# Shaping an antibody interface against glutaredoxin-2

A leucine at the end of a helix marks this site on mitochondrial glutaredoxin-2 from Hexacorallia. It offers an antibody both a nonpolar side chain to lean on and a backbone to hydrogen-bond with.

Target sequence: MAAARAALSFVEKAIKSHNVVVFSKTTCPFCIMAKQTLSEAGIQKMQVYEIETREDGADIQEALKSLTGRSTVPNVFIKGTSIGGGSETAELYQSGRLTEMLQEQGIIK

Starting antibody Fv: VH: QVQLQESGPGLVKPSQTLSLTCSFSGFSLDDVDYGVGWIRQPSGKGLEWLAHITSLGFTNYNPSLKSRLTISKDTSKNQVSLKITSVTAADTAVYFCARHDYVSQSLDSWGQGTLVTVSS VL: DIQMTQSTSSLSASVGDRVTITCRASQSIGIDLNWYQQKPGKAVKLLIYWASKLESGVPSRFSGSGSGTDYTLTISSLQQEDFATYFCQQTDNMPYTFGQGTKLEIK

Co-folded model of the target and the binder:
Amino acid sequence: MAAARAALSFVEKAIKSHNVVVFSKTTCPFCIMAKQTLSEAGIQKMQVYEIETREDGADIQEALKSLTGRSTVPNVFIKGTSIGGGSETAELYQSGRLTEMLQEQGIIK
Amino acid sequence: QVQLQESGPGLVKPSQTLSLTCSFSGFSLDDVDYGVGWIRQPSGKGLEWLAHITSLGFTNYNPSLKSRLTISKDTSKNQVSLKITSVTAADTAVYFCARHDYVSQSLDSWGQGTLVTVSS
Amino acid sequence: DIQMTQSTSSLSASVGDRVTITCRASQSIGIDLNWYQQKPGKAVKLLIYWASKLESGVPSRFSGSGSGTDYTLTISSLQQEDFATYFCQQTDNMPYTFGQGTKLEIK
């Protein structure tokens, strides 16, 4: 109970405190690709949490699943809005919609 | 004391949009521990989870309704709304809203339900 | 979707009986299993969460057990107010699915 509550609070604080948040695992190919895609879109700063390196990583993953329905990494947030995982990030970039979102939010020029 | 109450149209014609409102008290959607979900029950049948919305504004939907659902919240009014587009007789049911507690992963307080009938 | 099966749709028992209601998941859901009580004209009531944790205010004659795929709700000594329909629900993965319900009737 206390660990689950702490993980929910951690996710809330993370996505409210940073423009771009990626929940990730260091060796996951889709996570690497998502971070690269976000950089190619012009993002200069992103907050990355490599959850497999953390003692609370499983609790964070459960909190993300409960909030977003997504149990996998990467899990990407822009200005507190869930944009999904690696596939969704790539699709948004290829369509030009990711660039529009970042410009609308003032994250890139 | 946590309380939730549903309000809806009672009767809706086929192909129209069904709009439901959940008004609640005793908790706030400012707290990440809680969300509000919608569940329905056709007469004499089981319960079907439809959607929930979190305090952070994340929306999650039952895919069986194929994007006919839209859930939204007004935190300052302690209200959550559900819309179901293009209704048919299969959407006739009692509709419940309930508080989702993300710590326990349960629906820990329910409204009494409101009947919606889809009939021409 | 994870299917939740309550193999018994209706069960008859007398006041004072020990009653067991079962629920099976189509895949492992760990402890993410809830039990609810529904009476006609009343709000649905949470009884058990995390498979075995008693919700505050629920009488101690109710208990839950199980993990993985097989779960039970037990009423140790049935009371008149316990006749109702009981639903299990998994919350391991969306959509959060319910069993079809077990109606408990008084003999």
């Amino acid at each position: 109970m206390a660990a689950a509550r702490a993980a929910l609070s951690f996710v809330e604080k993370a996505i409210k405190s940073h423009n771009v948040v990626v929940f990730s695992k260091t060796t996951c190919p889709f996570c690497i690709m998502a971070k690269q895609t976000l950089s190619e879109a012009g993002i200069q700063k992103m907050q990355v949490y490599e959850i497999e390196t953390r003692e609370d990583g499983a609790d964070i993953q459960e909190a993300l699943k409960s909030l977003t329905g997504r149990s996998t990494v990467p899990n990407v947030f822009i200005k507190g809005t869930s944009i999904g995982g690696g596939s969704e990030t790539a699709e948004l970039y290829q369509s030009g919609r990711l660039t529009e979102m970042l410009q609308e939010q003032g994250i890139i020029k | 004391q946590v309380q939730l109450q549903e309000s809806g149209p009672g009767l809706v014609k086929p192909s129209q949009t069904l709009s439901l409102t959940c008004s609640f008290s005793g908790f706030s959607l400012d707290d990440v521990d809680y969300g509000v979900g919608w569940i329905r029950q056709p007469s004499g049948k089981g319960l079907e989870w439809l959607a929930h919305i979190t305090s952070l504004g994340f929306t999650n939907y039952n895919p069986s309704l194929k994007s006919r659902l839209t859930i939204s919240k007004d935190t300052s009014k302690n209200q959550v709304s559900l819309k179901i587009t293009s209704v048919t007789a299969a959407d006739t049911a009692v509709y419940f809203c309930a508080r989702h507690d993300y710590v326990s992963q349960s629906l820990d307080s329910w409204g009494q339900g409101t009947l919606v009938t889809v009939s021409s | 979707d994870i299917q939740m099966t309550q193999s018994t749709s209706s069960l008859s028992a007398s006041v004072g009986d020990r009653v067991t209601i079962t629920c099976r998941a189509s895949q492992s859901i760990g402890i993410d299993l809830n039990w609810y009580q529904q009476k006609p004209g009343k709000a649905v009531k949470l009884l058990i969460y995390w498979a075995s944790k008693l919700e505050s205010g629920v009488p101690s004659r109710f208990s839950g057990s199980g993990s993985g795929t097989d779960y039970t709700l037990t009423i140790s000594s049935l009371q008149q107010e316990d006749f109702a329909t009981y639903f299990c629900q998994q919350t391991d993965n969306m959509p959060y699915t319910f069993g079809q319900g077990t109606k408990l009737e008084i003999k």

All structures and binding effects here are model predictions, and experiments might show otherwise. Numbering runs sequentially along each chain. Antibody residues are labelled heavy or light, and unlabelled ones are the target's.

That leucine, L67, meets heavy T54, F58 and N60 of CDR-H2. CDR-H1 covers R5, L8 and E12, CDR-H3 reaches from M1 to S66, and the light chain touches M1, K65 and G69. This design is our first baseline.

## Heavy F58T

The heavy F58T mutant is predicted to bind far less strongly than the baseline. The phenylalanine lies against I15, L67, T68, F77 and S82. Threonine is probably too short to cover this largely nonpolar patch, though the mutant cannot be placed reliably.

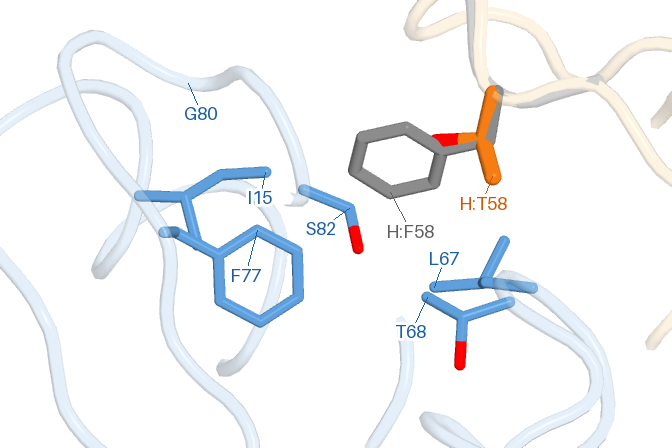
Heavy F58T is laid onto the earlier pose, with the old side chain gray, the new one orange and target residues, including I15, L67 and F77, blue. In every panel, a dashed line is a polar contact in that particular model; some don't hold up in repeat predictions, and the text doesn't count them.

## Heavy T54R + heavy L56I

With heavy T54R + heavy L56I, the modelled bond with the target is much weaker. The original CDR-H2 residues rest on L67 and E12, respectively. A long, charged arginine or a differently branched isoleucine could fit poorly, but the new arrangement is uncertain.

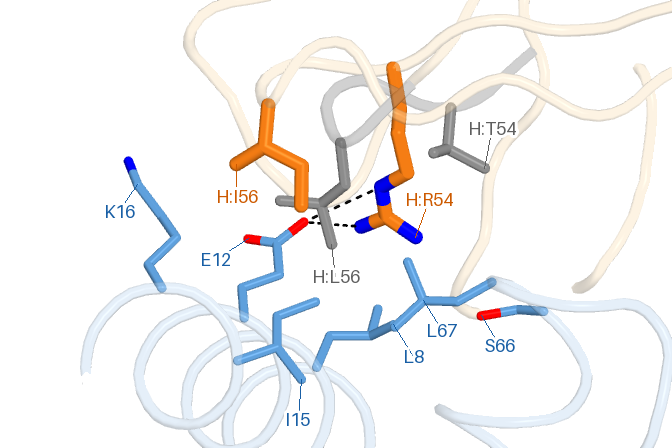
Heavy T54R + heavy L56I are shown with E12, I15 and L67.

## Heavy D30T

Heavy D30T makes the antibody less sticky toward the target in the prediction. This CDR-H1 aspartate only grazes E12, and the mutant has no dependable placement, so contacts do not explain the loss.

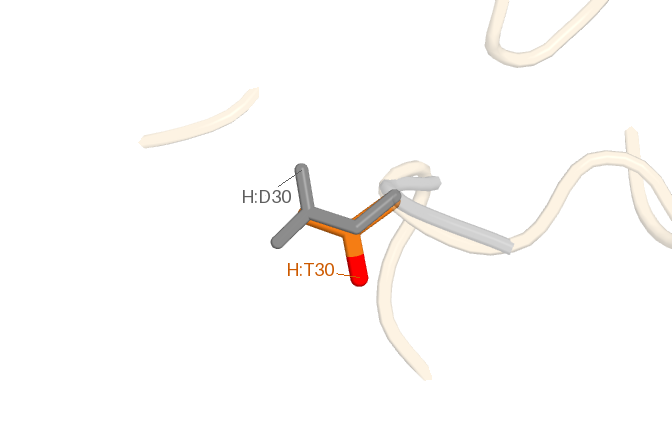
Heavy D30T is shown with no target residue close enough to draw.

## Heavy T54H + heavy H100R

The heavy T54H + heavy H100R mutant is predicted to bind far more strongly and becomes the baseline. Heavy H54 keeps threonine's contact with L67. In CDR-H3, heavy H100 has no consistent partner, whereas arginine hydrogen-bonds to both the backbone and side chain of S66.

Nearby, heavy D101 gains a salt bridge to R5, heavy Y102 trades L8 for L67, and heavy Q105 loses its bond to S66. Arginine's reach is a plausible explanation, but neither change is tested alone.

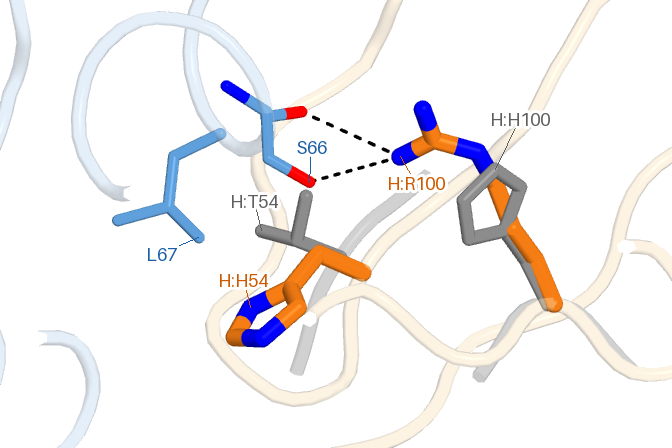
Heavy T54H + heavy H100R are shown with S66 and L67.

## Heavy D101Q + heavy V103D

With heavy D101Q + heavy V103D, computed binding is far weaker. In the baseline's CDR-H3, heavy D101 pairs with R5 while heavy V103 nestles against M1, A4 and R5. The mutant's geometry is unresolved, but moving the negative charge into a packing position may spoil both interactions.

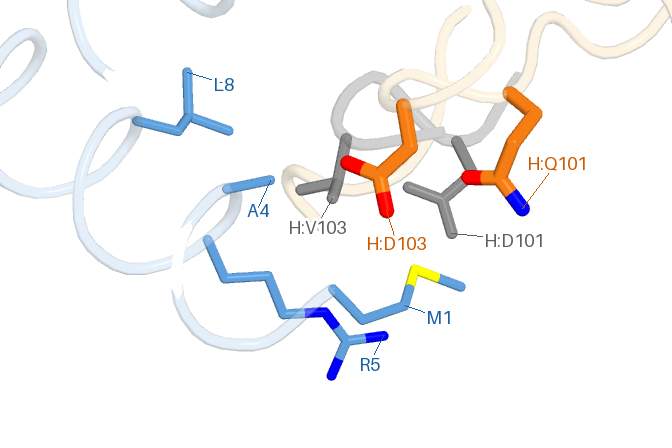
Heavy D101Q + heavy V103D appear with M1, A4, R5 and L8.

## Heavy H52I + light D32W

Heavy H52I + light D32W renders the antibody stickier in the model, and both are carried forward. In CDR-L1, light D32 pairs with K65 but also sits near the negative E62. Tryptophan gives up that salt bridge and lies against E62, plausibly replacing repulsion with packing. The CDR-H2 change removes only a glancing contact with S66, though it may contribute indirectly.

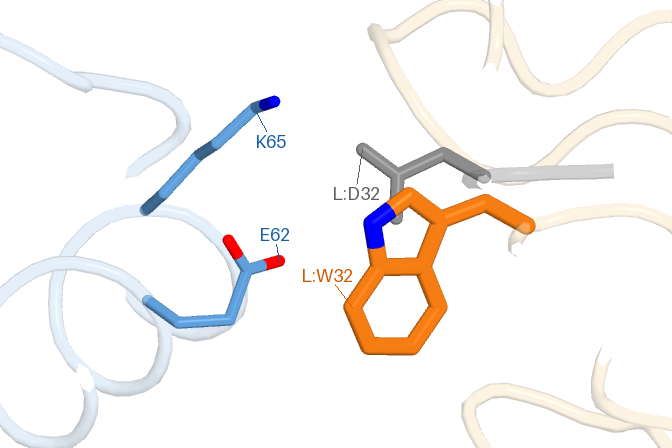
Light D32W is shown with E62 and K65.

## Heavy V32Y + light D92N

The heavy V32Y + light D92N mutant is expected to bind much less strongly than the baseline. In CDR-H1, tyrosine keeps E12 and hydrogen-bonds to K16 but loses valine's packing on L8. In CDR-L3, asparagine reduces the K65 salt bridge to a hydrogen bond. Either loss could matter.

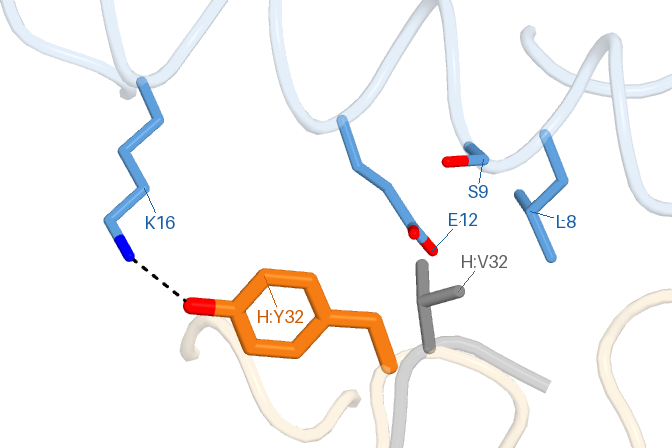
Heavy V32Y appears with L8, E12 and K16.

## Heavy Y102I + light W50L

With heavy Y102I + light W50L, the predicted hold on the target is weaker. Isoleucine keeps tyrosine's contacts with L8 and S66 but misses L67. In CDR-L2, leucine scarcely reaches M1, where tryptophan packs, and light Y49 loses M1 too. The smaller side chains probably cover too little surface.

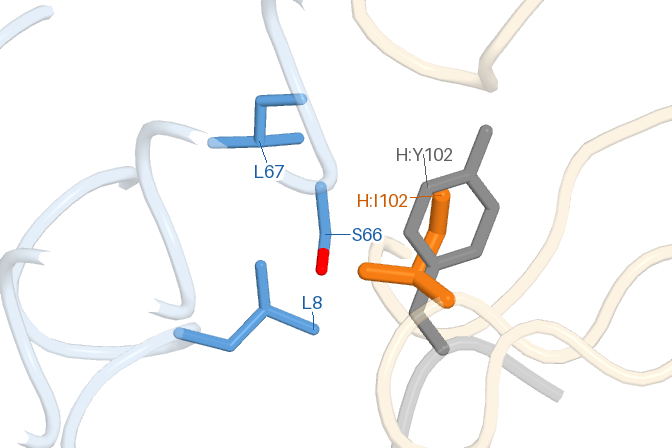
Heavy Y102I is shown with L8, S66 and L67.

## Heavy Y102I + light W32D

Heavy Y102I + light W32D leaves the antibody less sticky in the model. This time isoleucine retains L8, S66 and L67, while the restored aspartate exchanges packing on E62 for the K65 salt bridge. The cost could come from losing either aromatic side chain.

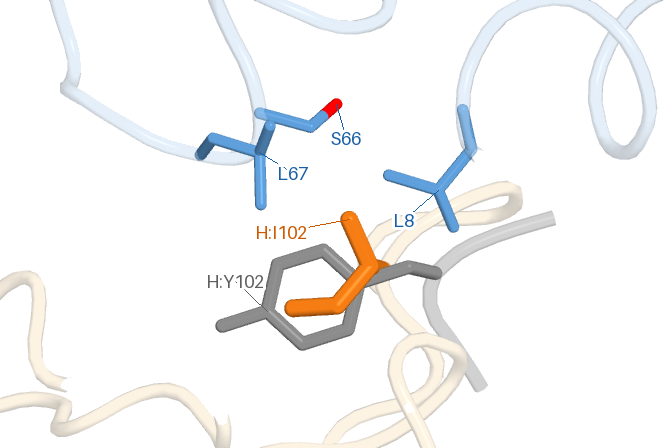
Heavy Y102I appears beside L8, S66 and L67.

## Heavy F58R

The heavy F58R mutant is predicted to bind far less strongly. The baseline ring contacts I15, L67, T68 and F77, while the mutant finds no convincing position. Arginine has the length that threonine lacks, so this patch seems to need nonpolar character as well as reach.

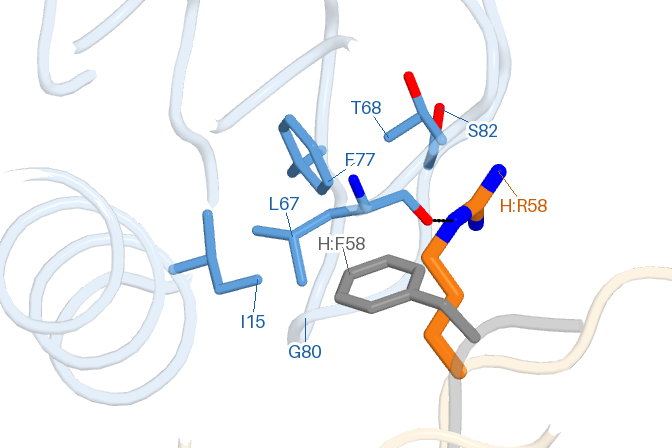
Heavy F58R is shown with I15, L67, T68 and F77.

## Heavy Y102H

With heavy Y102H, the computed association is much weaker. Histidine keeps L8 and makes a backbone hydrogen bond to S66, but loses tyrosine's packing on S66 and L67. The smaller, polar ring apparently covers this surface poorly.

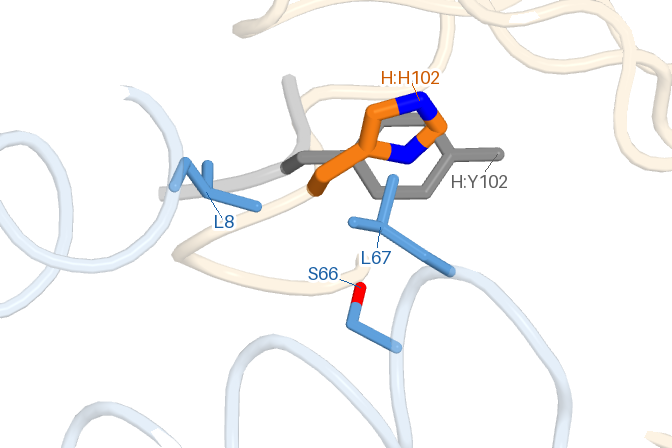
Heavy Y102H is shown with L8, S66 and L67.

## Heavy V32Y + heavy L56Y

Heavy V32Y + heavy L56Y makes the antibody far less sticky in the prediction. Both original side chains touch E12, and the valine also meets L8. Two tyrosines may crowd this helix, although there is no trustworthy structure to confirm it.

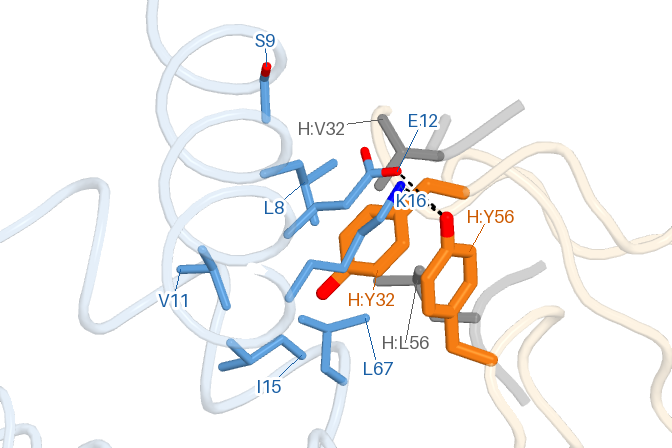
Heavy V32Y + heavy L56Y appear with L8, E12, I15 and K16.

## Heavy L56Y + heavy R100T

The heavy L56Y + heavy R100T mutant is expected to bind far less strongly. In this baseline, heavy L56 rests on E12 and heavy R100 only brushes S66. With the mutant's placement uncertain, tyrosine's bulk and threonine's short reach both remain possible causes.

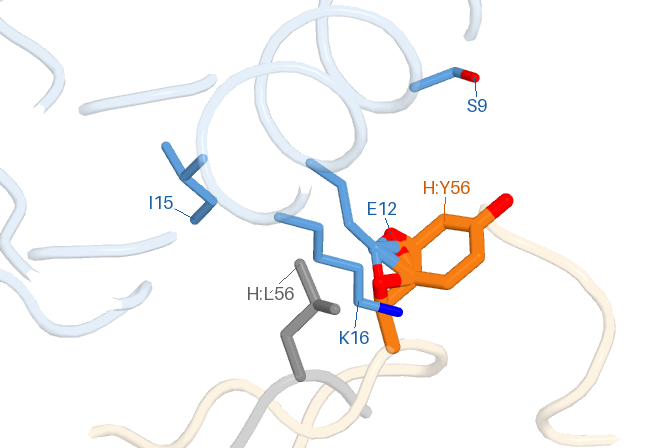
Heavy L56Y is shown with S9, E12, I15 and K16.

## Heavy Y102L

With heavy Y102L, modelled binding is weaker. Leucine preserves packing on L8, S66 and L67, although heavy N60 loses its bond to the L67 backbone. The penalty is smaller than with histidine, suggesting that nonpolar bulk does part of tyrosine's job.

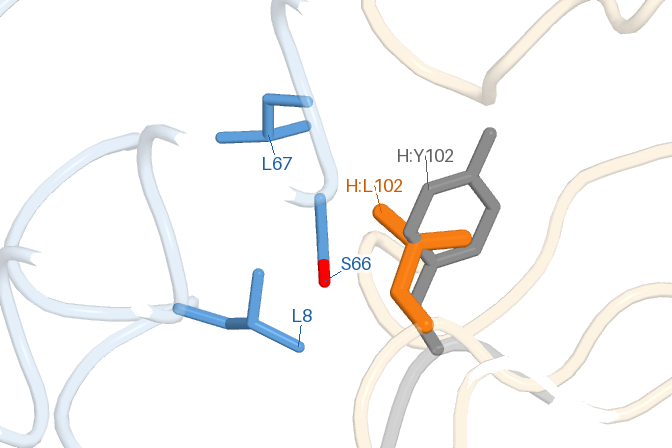
Heavy Y102L appears with L8, S66 and L67.

## Heavy Q105R

Heavy Q105R renders the antibody stickier in the model and joins the baseline. The CDR-H3 glutamine hydrogen-bonds to E62, whereas arginine forms a salt bridge with it and also bonds to its backbone. Heavy R100 regains a hydrogen bond to S66, and heavy D101 pairs with R5 again. Together these apparently outweigh the nearby positive charge of K65 and the loss of light W32's packing on E62.

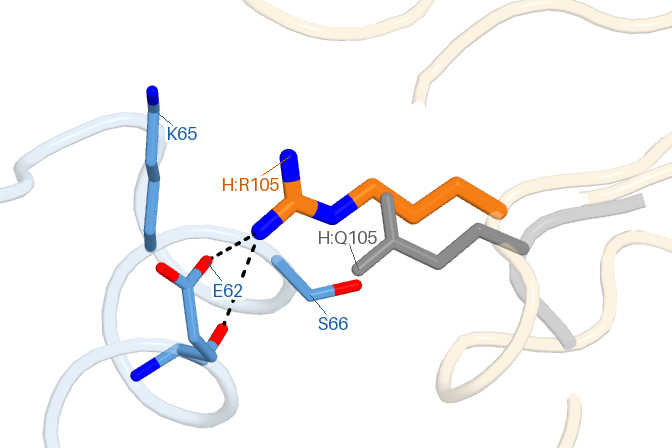
Heavy Q105R is shown with E62, K65 and S66.

## Heavy F58Y + heavy R105H

The heavy F58Y + heavy R105H mutant is predicted to bind much less strongly. Tyrosine keeps phenylalanine's packing and adds a hydrogen bond to the G80 backbone. Histidine bonds to E62 and S66 but lacks arginine's salt bridge. That lost charge pair is a likely contributor, though the added hydroxyl may carry its own cost.

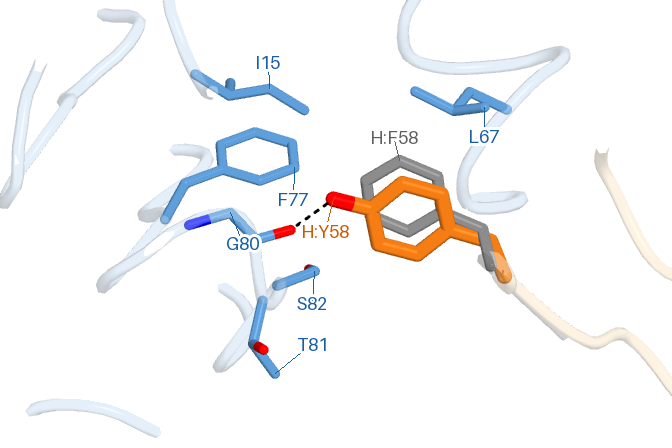
Heavy F58Y appears with I15, L67, F77 and G80.

## Heavy L56M + light D92R

With heavy L56M + light D92R, predicted binding is about as strong as before, so the baseline stays. Methionine extends leucine's contact with E12 to I15, K16 and L67. Arginine keeps the backbone hydrogen bond to K65 but replaces the salt bridge with a meeting of like charges. A gain and a loss may be cancelling.

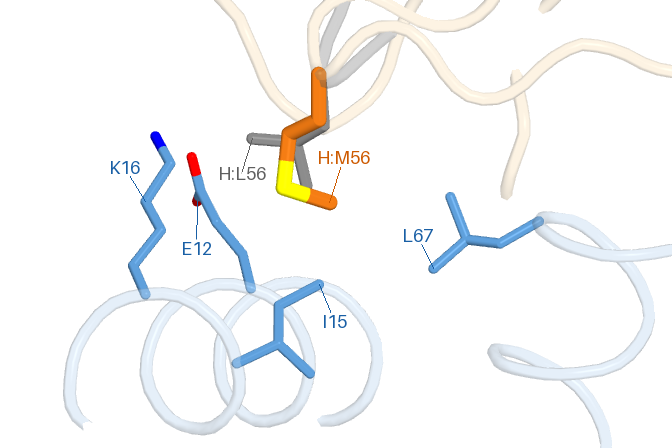
Heavy L56M is shown with E12, I15, K16 and L67.

## Heavy H52I + T54H + H100R + Q105R, with light D32W

The best design carries these five changes and is predicted to bind far more strongly than the start, with a confidently modelled interface.

Final sequence: VH: QVQLQESGPGLVKPSQTLSLTCSFSGFSLDDVDYGVGWIRQPSGKGLEWLAIIHSLGFTNYNPSLKSRLTISKDTSKNQVSLKITSVTAADTAVYFCARRDYVSRSLDSWGQGTLVTVSS VL: DIQMTQSTSSLSASVGDRVTITCRASQSIGIWLNWYQQKPGKAVKLLIYWASKLESGVPSRFSGSGSGTDYTLTISSLQQEDFATYFCQQTDNMPYTFGQGTKLEIK

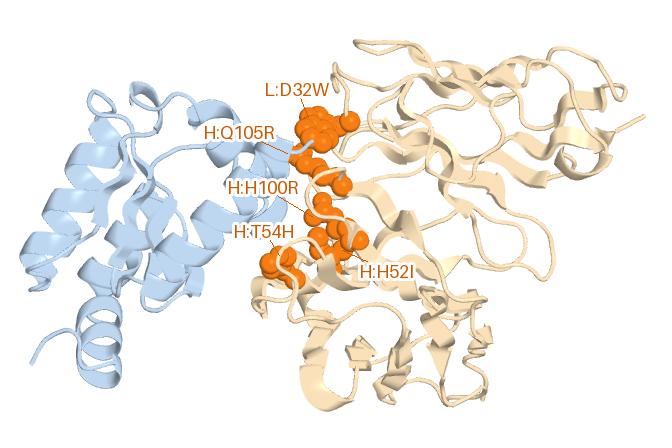
The whole final complex shows the target in pale blue, the antibody in pale orange and the changed side chains as orange spheres.

The predictions favor aromatic packing around L67. The clearest evidence, from single changes, supports phenylalanine at heavy 58 against I15, L67 and F77, tyrosine at heavy 102 over S66 and L67, and arginine at heavy 105 opposite E62. Aspartate is also preferred to threonine at heavy 30, for no evident structural reason.

Paired changes give less certain support to heavy R100 bonding to S66 alongside heavy H54 on L67, and to light W32 together with heavy I52. They also favor keeping heavy D101 opposite R5, heavy V103 and light W50 against M1, and probably light D92 opposite K65.

The models argue against short polar or charged replacements at heavy 58, smaller side chains at heavy 102 (histidine especially), and combinations that put tyrosine at heavy 32 or 56, where the higher-ranked designs keep aliphatic side chains against E12.